A computed minibinder for a sulfatase-modifying factor enzyme-like protein, change by change

The surface covered here is a mixed one, built from neighbouring strands and loops with a short stretch of helix at one edge. Greasy and aromatic side chains lie close to acidic, basic and polar ones, so a binder has to bury some of its surface while pairing charges and hydrogen bonds nearby. The target is the sulfatase-modifying factor enzyme-like domain-containing protein from Candidatus Lambdaproteobacteria, possibly one domain of it. The binder is a small helical protein of 68 residues. Everything below, structures and outcomes alike, was computed; no binding was measured in the laboratory.

Target sequence: MKFWGLWFSGCWVCLSGIALGAEGVKIDPALSGPEYAQIKPFVIDKTEVTLGELIHYRQANKFKLVPDYQHKFPSDLSMPANLVDWFEAAAYCRTLGKRLPTRQEWELAAGVNRTYPWGEAPLDGTRANLCDKNCKTPWSLWRISDGYERQAPVGSYPLGATPEGLLDMAGNLWEWTATKVDGTWLAYKDKDQDRDDFMAEVIIKGGSYGSNPEQLKNKEFAKSPTNFQASHVGFRCVGEVQ

Starting binder sequence: MNAKDMTPSELLYELREQFDEQGYDEEMFEIAAEKIKAEDKNFAQLLGTHARDNGFDEIAERLFAIFA

Predicted complex (target, then binder):
Amino acid sequence: MKFWGLWFSGCWVCLSGIALGAEGVKIDPALSGPEYAQIKPFVIDKTEVTLGELIHYRQANKFKLVPDYQHKFPSDLSMPANLVDWFEAAAYCRTLGKRLPTRQEWELAAGVNRTYPWGEAPLDGTRANLCDKNCKTPWSLWRISDGYERQAPVGSYPLGATPEGLLDMAGNLWEWTATKVDGTWLAYKDKDQDRDDFMAEVIIKGGSYGSNPEQLKNKEFAKSPTNFQASHVGFRCVGEVQ
Amino acid sequence: MNAKDMTPSELLYELREQFDEQGYDEEMFEIAAEKIKAEDKNFAQLLGTHARDNGFDEIAERLFAIFA
């Protein structure tokens, strides 16, 4: 049955199967307060980068596929990409004309004036992928959540969205930032990368499916060596506003 | 490389590689656990979650105890 030939103007993802990058949300730091007005507006990805997007990127650039972990689990390609170090994440964003967010950009996107991405409502299992009070045993929550539920498909928790529509800013996977633990920016330089950067420590944000409730607050952070490829660490990209 | 001379970050990298290959050096792990406990408890959760996901449950429990 021929569908009249009309294009849905709002469905950019449907065009020819060509990935145009994740949908983005514009953040204007000045709207968060005058102390942030010097930070340039940016566009941040609505979700974490997915397994399908990362696999497509690696195939298109002839990189070796990620270790068999991703192939051993029946993959929903809408799962967040994991087992990626800082450089792989930064390189992915670069191919889209994007980059990793700074810690400050990530926090502005999540909401510097809110406890959680959605505001002040109590954390529960409808808003984020973590081990919460809905698990049967507090200590084994991260492990035995029905023998399952490490990561969830991106966007599985719409009630945890920011007012601007960003998903999974709390929980699911920790997210790489481009902010080193000393507060300075780490630039991705590809083949020109400084040797010391390969063991540098950077800020990660948002918490993961194994995190406690405190770690999901917008101001909370952890750190990771740049070369650490973990099952519970992923990323999203930021781009410039025109 | 002698584990005693490695930083916590270097130990995390090496142990992660070892877990992915379904083994680990017990002496290196004990040194890593002590350095992580003394210097950076954050790494205990980071490494522990990865260890569990590779089937090293007892190691993960020890690392989570350091973090807690």

In the starting model, the binder's first and third helices did most of the work. Leu12 on helix 1 and Leu46 and Leu47 on helix 3 met the target's Phe228, with Leu12 also against the target's Pro225. Binder Phe43 lay across the target's Glu201, Lys223 and Pro225. Around this greasy centre were polar contacts: binder Ser9 hydrogen-bonded to target Glu201, binder Asp40 paired with target Lys223, and binder Asp53 formed a salt bridge with target Arg150. Binder Phe64, on helix 4, rested on target Trp139. This design was the first template.

The first variant had aspartate in place of Leu12, in the middle of helix 1. It scores far below the template. Leu12 had been tucked against the target's Pro225 and Phe228, whereas the model of the aspartate variant settled on no reliable bound arrangement, so its contacts cannot be read. A likely reason is that a charged side chain is poorly suited to a nonpolar pocket.

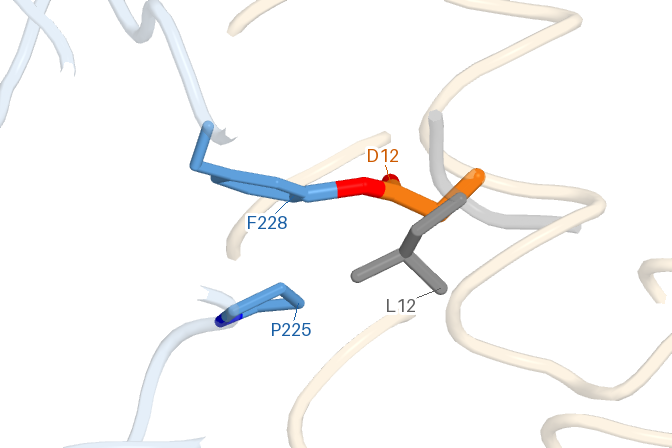
Leucine to aspartate at binder position 12, with the old side chain in gray, the new one in orange and target residues Pro225 and Phe228 in blue. Only one of the repeated predictions is pictured each time, with dashes for its possible hydrogen bonds; only those that persist from model to model count as bonds in the text.

Next came tyrosine in place of Gln45, on helix 3. This change is predicted to weaken binding severely. The glutamine had hydrogen-bonded to the target's Gln215; with tyrosine, the model again gave no trustworthy placement. The larger aromatic ring lacks glutamine's amide group, which may be why it could not stand in for it.

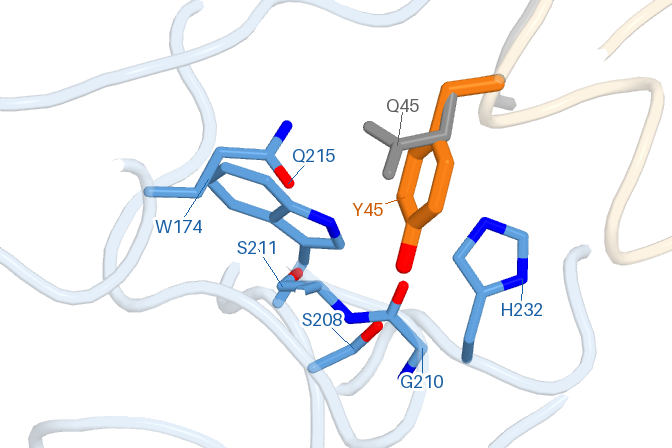
Glutamine to tyrosine at binder position 45, laid onto the earlier design's pose, with target residues Trp174, Ser208, Gly210, Ser211, Gln215 and His232.

The following variant put lysine in place of Glu17, on helix 1, and reversed the charge there. It scores above the template. Glu17 had only grazed the target's Gln229, and Lys17 held no lasting contact of its own. Elsewhere, binder Arg16 gained a hydrogen bond to the backbone of target Gln229, and binder His50 began to touch and hydrogen-bond to target Ser231. Why a change at position 17 should bring these about is not clear from the contacts. Lys17 was carried forward into the template.

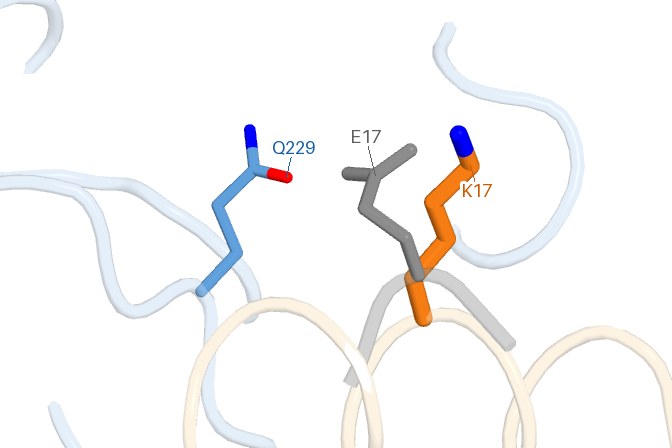
Glutamate to lysine at binder position 17, with target residue Gln229.

Glutamate in place of Arg52, towards the end of helix 3, was tried on this new template. The variant scores below it, by a clear but not extreme margin. In the template, Arg52 lay against the target's Cys135. Glu52 turned instead to target Arg150 and formed a salt bridge, while binder Leu46 lost a backbone hydrogen bond to target His232. Since binder Asp53 already paired with Arg150, a second acid there may have added little to offset what was lost.

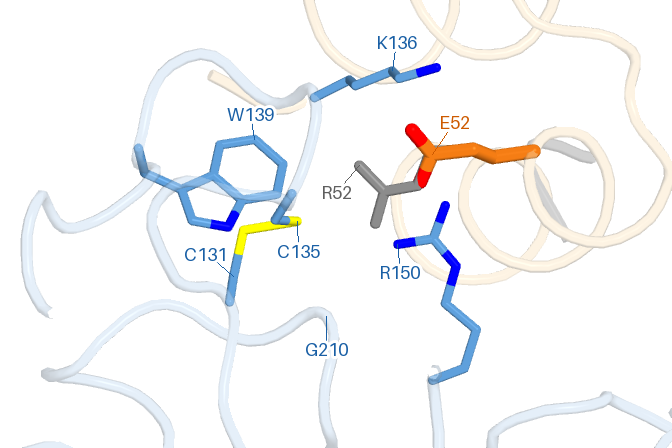
Arginine to glutamate at binder position 52, with target residues Cys131, Cys135, Lys136, Trp139, Arg150 and Gly210.

Position 45 came up again, this time with isoleucine in place of Gln45. Binding is predicted to weaken greatly. By now the glutamine was hydrogen-bonded both to target Gln215 and to the backbone of target Gly210. Isoleucine kept neither bond and made only a glancing approach to target His232; binder His50 also lost its contacts with target Ser231. A side chain that cannot hydrogen-bond probably leaves these polar partners unsatisfied.

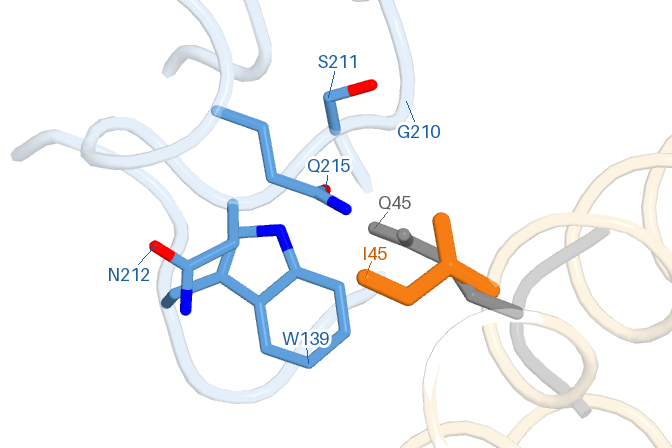
Glutamine to isoleucine at binder position 45, with target residues Trp139, Gly210, Ser211, Asn212 and Gln215.

Isoleucine in place of Arg52 was the next variant, and it falls far below the template. The contact with target Cys135 disappeared, and Ile52 lay against target Lys136 instead. A nonpolar side chain beside a charged lysine is a plausible weakness.

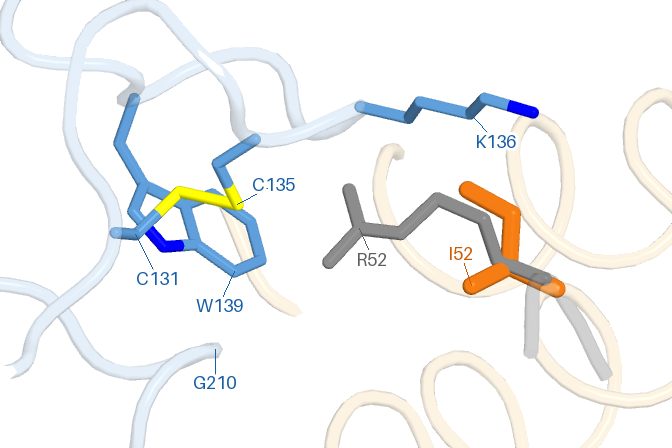
Arginine to isoleucine at binder position 52, with target residues Cys131, Cys135, Lys136, Trp139 and Gly210.

Attention moved to His50, in the middle of helix 3, with serine in its place. The variant scores far below the template. His50 had nestled against the target's Ala230 and Ser231 and hydrogen-bonded to both the side chain and the backbone of Ser231. Ser50 was left with fleeting contact to target Phe228 and Ala230, and binder Asp53 no longer touched Ser231. Serine is polar but may simply be too small to fill histidine's place.

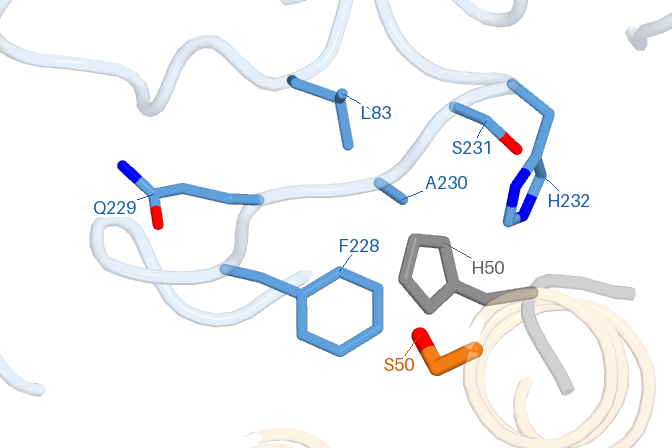
Histidine to serine at binder position 50, with target residues Leu83, Phe228, Gln229, Ala230, Ser231 and His232.

The same residue was then exchanged for a bulky one, phenylalanine in place of His50. This too is predicted to weaken binding by a large amount, and the model offered no dependable pose. Phenylalanine keeps an aromatic ring but cannot make the hydrogen bonds that histidine made to target Ser231, which is a likely part of the problem.

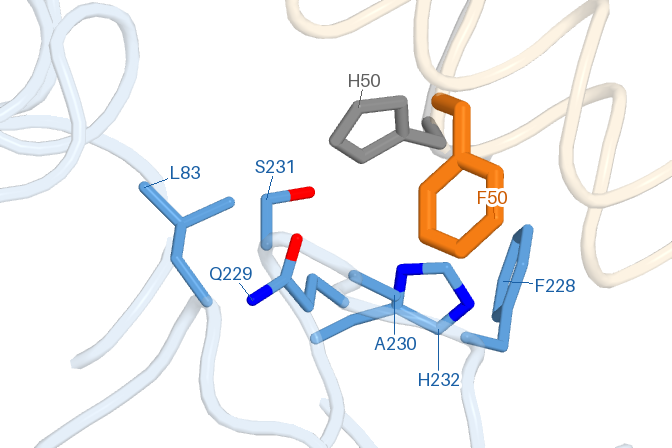
Histidine to phenylalanine at binder position 50, laid onto the earlier design's pose, with target residues Leu83, Phe228, Gln229, Ala230, Ser231 and His232.

Another variant had tyrosine in place of Arg52. It scores far below the template, although on paper it gained contacts: Tyr52 touched target Lys136 and hydrogen-bonded to target Glu149, binder Asp57 formed a salt bridge with Lys136, and binder Phe64 also reached that lysine. What it lost was Arg52's contact with target Cys135, as had the glutamate and isoleucine variants. That shared loss may matter, but the contacts do not explain the size of the drop.

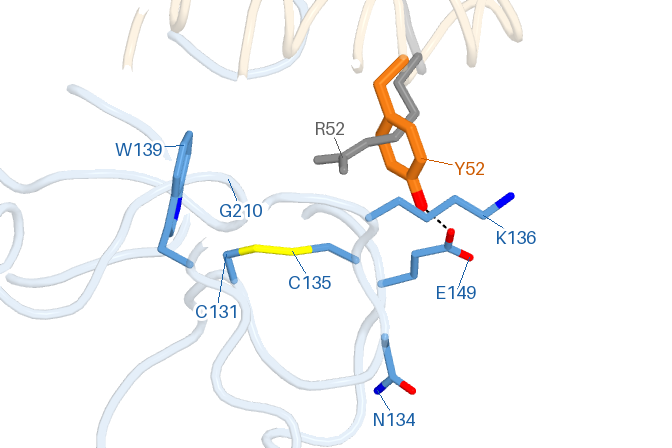
Arginine to tyrosine at binder position 52, with target residues Cys131, Asn134, Cys135, Lys136, Trp139, Glu149 and Gly210.

Alanine in place of Asp20, near the end of helix 1, removed a charge from a residue with no steady partner on the target. Even so, the variant is predicted to bind far more weakly than the template. Neither side chain held a lasting contact, yet binder His50 lost its contacts with target Ser231. How the two are linked cannot be seen in the contacts.

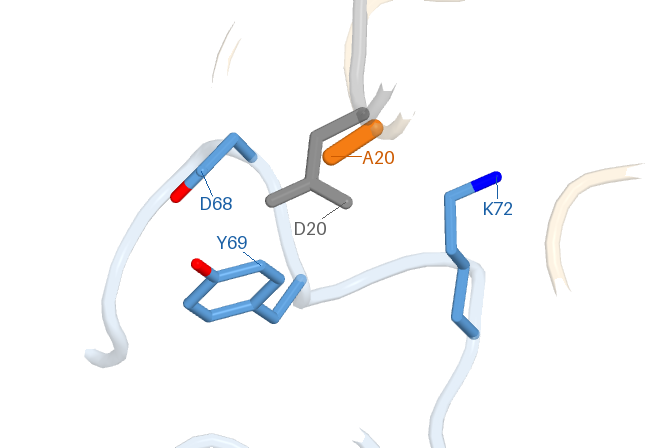
Aspartate to alanine at binder position 20, with target residues Asp68, Tyr69 and Lys72.

At the start of helix 1, valine replaced Ser9. The result lies far below the template. Ser9 had hydrogen-bonded to target Glu201 and rested on target Pro225. Val9 stayed close to both and added target Met199, but it could not hydrogen-bond to the glutamate, and binder Phe43 lost its contact with target Lys223. More nonpolar contact probably did not repay the lost polar one.

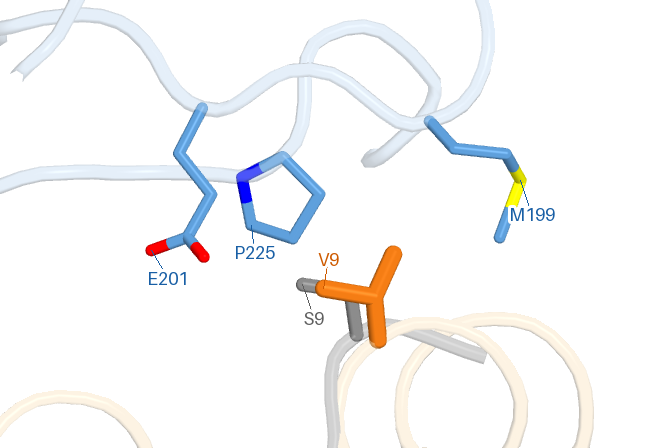
Serine to valine at binder position 9, with target residues Met199, Glu201 and Pro225.

Three changes then came together: alanine in place of Ser9, histidine in place of Phe43 and methionine in place of Leu47. The combination scores far below the template, and the model found no convincing bound pose. In the template, Ser9 bonded to target Glu201, Phe43 covered target Glu201, Lys223 and Pro225, and Leu47 made light contact with target Phe228. The loss cannot be assigned to any one change, though alanine, like valine, lacks the hydroxyl that serine used.

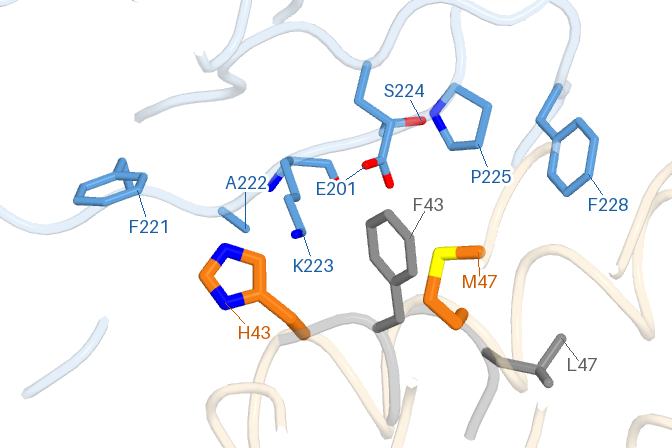
Phenylalanine to histidine at binder position 43 and leucine to methionine at position 47, with target residues Glu201, Phe221, Ala222, Lys223, Ser224, Pro225 and Phe228.

Valine in place of Arg16, on helix 1, is predicted to weaken binding strongly. Arg16 had touched target Phe228 and Gln229 and hydrogen-bonded to the side chain and backbone of Gln229. Val16 kept only Phe228, while binder Leu46 picked up target Ile204. A purely nonpolar side chain may suit the neighbourhood of the polar Gln229 poorly.

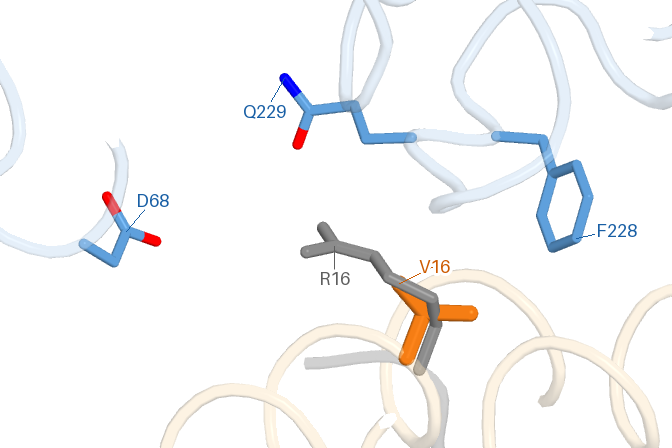
Arginine to valine at binder position 16, with target residues Asp68, Phe228 and Gln229.

Leucine in place of Asp40, in the loop before helix 3, gave a variant far below the template. Asp40 had formed a salt bridge with target Lys223, despite lying near the like-charged target Glu201. The leucine variant had no reliable pose. Leucine cannot pair with the lysine's charge, which is the simplest explanation.

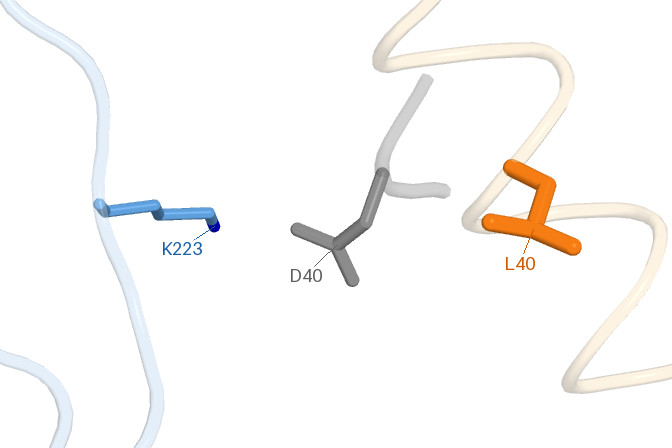
Aspartate to leucine at binder position 40, laid onto the earlier design's pose, with target residue Lys223.

With lysine in place of Phe43, on helix 3, predicted binding again drops a long way. Lys43 did form a salt bridge with target Glu201, but the phenylalanine's contacts with target Lys223 and Pro225 were gone. One new charge pair probably could not replace a broad aromatic surface, particularly with a like-charged lysine close by.

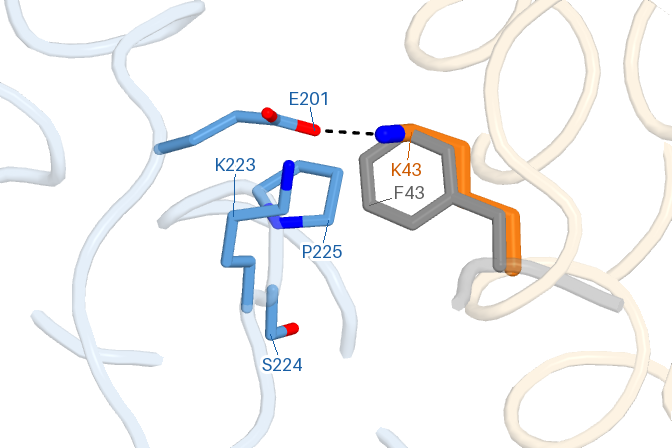
Phenylalanine to lysine at binder position 43, with target residues Glu201, Lys223, Ser224 and Pro225.

Tyrosine in place of Asn54, near the end of helix 3, scores above the template. Asn54 had no steady contact, whereas Tyr54 lay against the target's Lys72. The gain came despite losses elsewhere: binder Arg16 gave up its bond to the Gln229 backbone, and binder His50 its bond to the Ser231 side chain. A larger aromatic side chain probably helps by reaching a part of the target that asparagine left uncovered. Tyr54 joined Lys17 in the template.

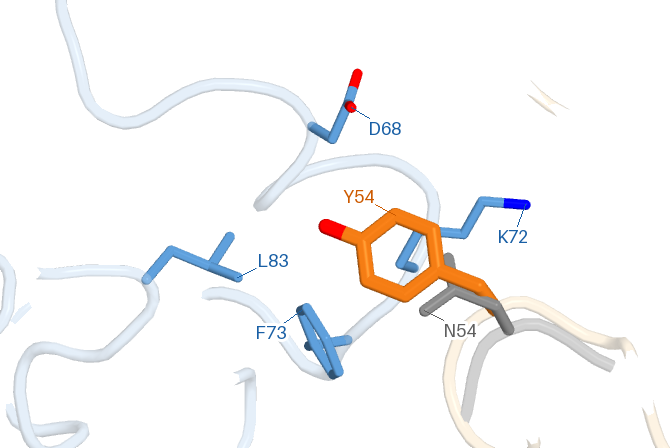
Asparagine to tyrosine at binder position 54, with target residues Asp68, Lys72, Phe73 and Leu83.

Another triple variant followed: threonine in place of Ser9, tryptophan in place of Phe43 and threonine in place of His50. It scores far below the template. Thr9 still met target Pro225 but lost the hydrogen bond to target Glu201. Trp43 kept all of phenylalanine's contacts and added target Ser224. Thr50 lost histidine's bond to the Ser231 backbone and made only slight contacts, while binder Asp20 gained a backbone hydrogen bond to target Lys72. The lost polar contacts at positions 9 and 50 are plausible causes, but the changes were not separated.

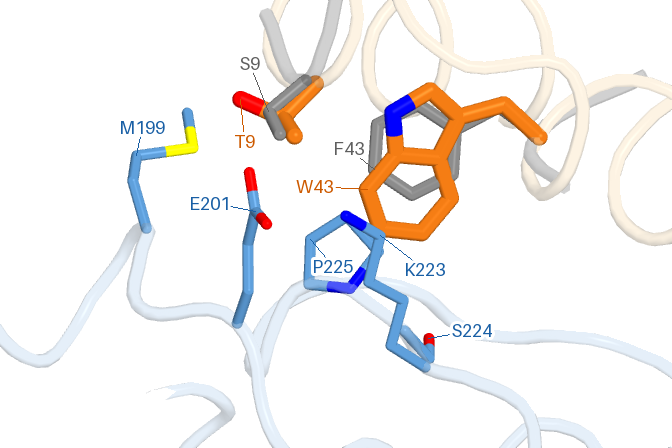
Phenylalanine to tryptophan at binder position 43 and serine to threonine at position 9, with target residues Met199, Glu201, Lys223, Ser224 and Pro225.

The last variant joined isoleucine in place of Tyr13, serine in place of Arg16 and valine in place of Thr49. It is predicted to strengthen binding relative to the template. Ile13 kept target Asn227 and added target Pro225 and Phe228; Val49 kept target His232 and added Tyr209 and Gly210. Ser16 still touched target Phe228 but lost arginine's contacts with Gln229, and binder Phe43 and Leu47 each lost a contact, with target Glu201 and Phe228 respectively. The added nonpolar contact may outweigh these losses, although which change mattered most is unknown. All three were kept.

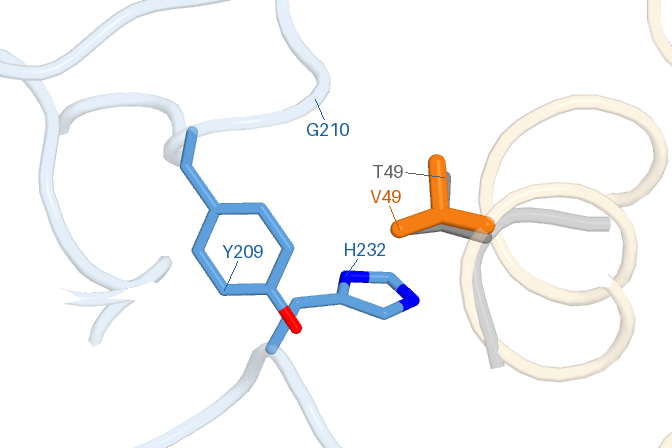
Threonine to valine at binder position 49, with target residues Tyr209, Gly210 and His232.

That variant was the best design overall. It differs from the start by Ile13, Ser16, Lys17, Val49 and Tyr54, and it scores far above it.

Final binder sequence: MNAKDMTPSELLIELSKQFDEQGYDEEMFEIAAEKIKAEDKNFAQLLGVHARDYGFDEIAERLFAIFA

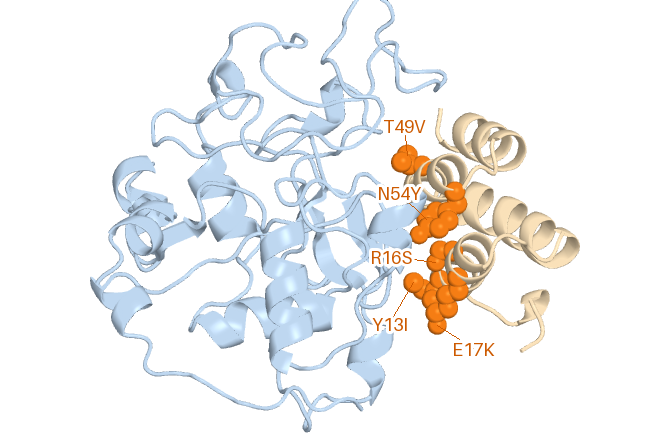
The whole final complex, with the target in pale blue, the binder in pale orange and the side chains that differ from the start shown as orange spheres.

Taken together, the predictions favor a binder that meets this target with a greasy centre and specific polar contacts around it. Facing the target's Pro225 and Phe228, position 12 wants a nonpolar side chain such as leucine, and aspartate is best avoided. Position 43 favors phenylalanine over lysine; histidine and tryptophan were seen only within losing combinations, so they remain unsettled.

Small or polar side chains matter just as much. Serine is favored at position 9, beside target Glu201: valine did badly alone, and alanine and threonine appeared only in combinations that failed. Glutamine at 45 suits target Gln215 and the Gly210 backbone better than tyrosine or isoleucine. Histidine at 50, near target Ala230 and Ser231, outdid serine and phenylalanine. Aspartate at 40 answers target Lys223, and leucine does not. Arginine at 52, near target Cys135, was preferred to glutamate, isoleucine and tyrosine, even where these found new partners. Asp53, paired with target Arg150 throughout the best designs, was never varied, so its importance is only inferred.

Towards the edges there is room to improve. Tyrosine at 54, reaching target Lys72 and Phe73, is favored over asparagine, and lysine at 17 over glutamate, though for no visible reason. Asp20 is better kept, again without a clear cause. Isoleucine at 13, serine at 16 and valine at 49 are favored as a set; valine at 16 was poor on its own. The broader caution is that a new salt bridge or hydrogen bond did not by itself predict a better design when an established contact was given up for it.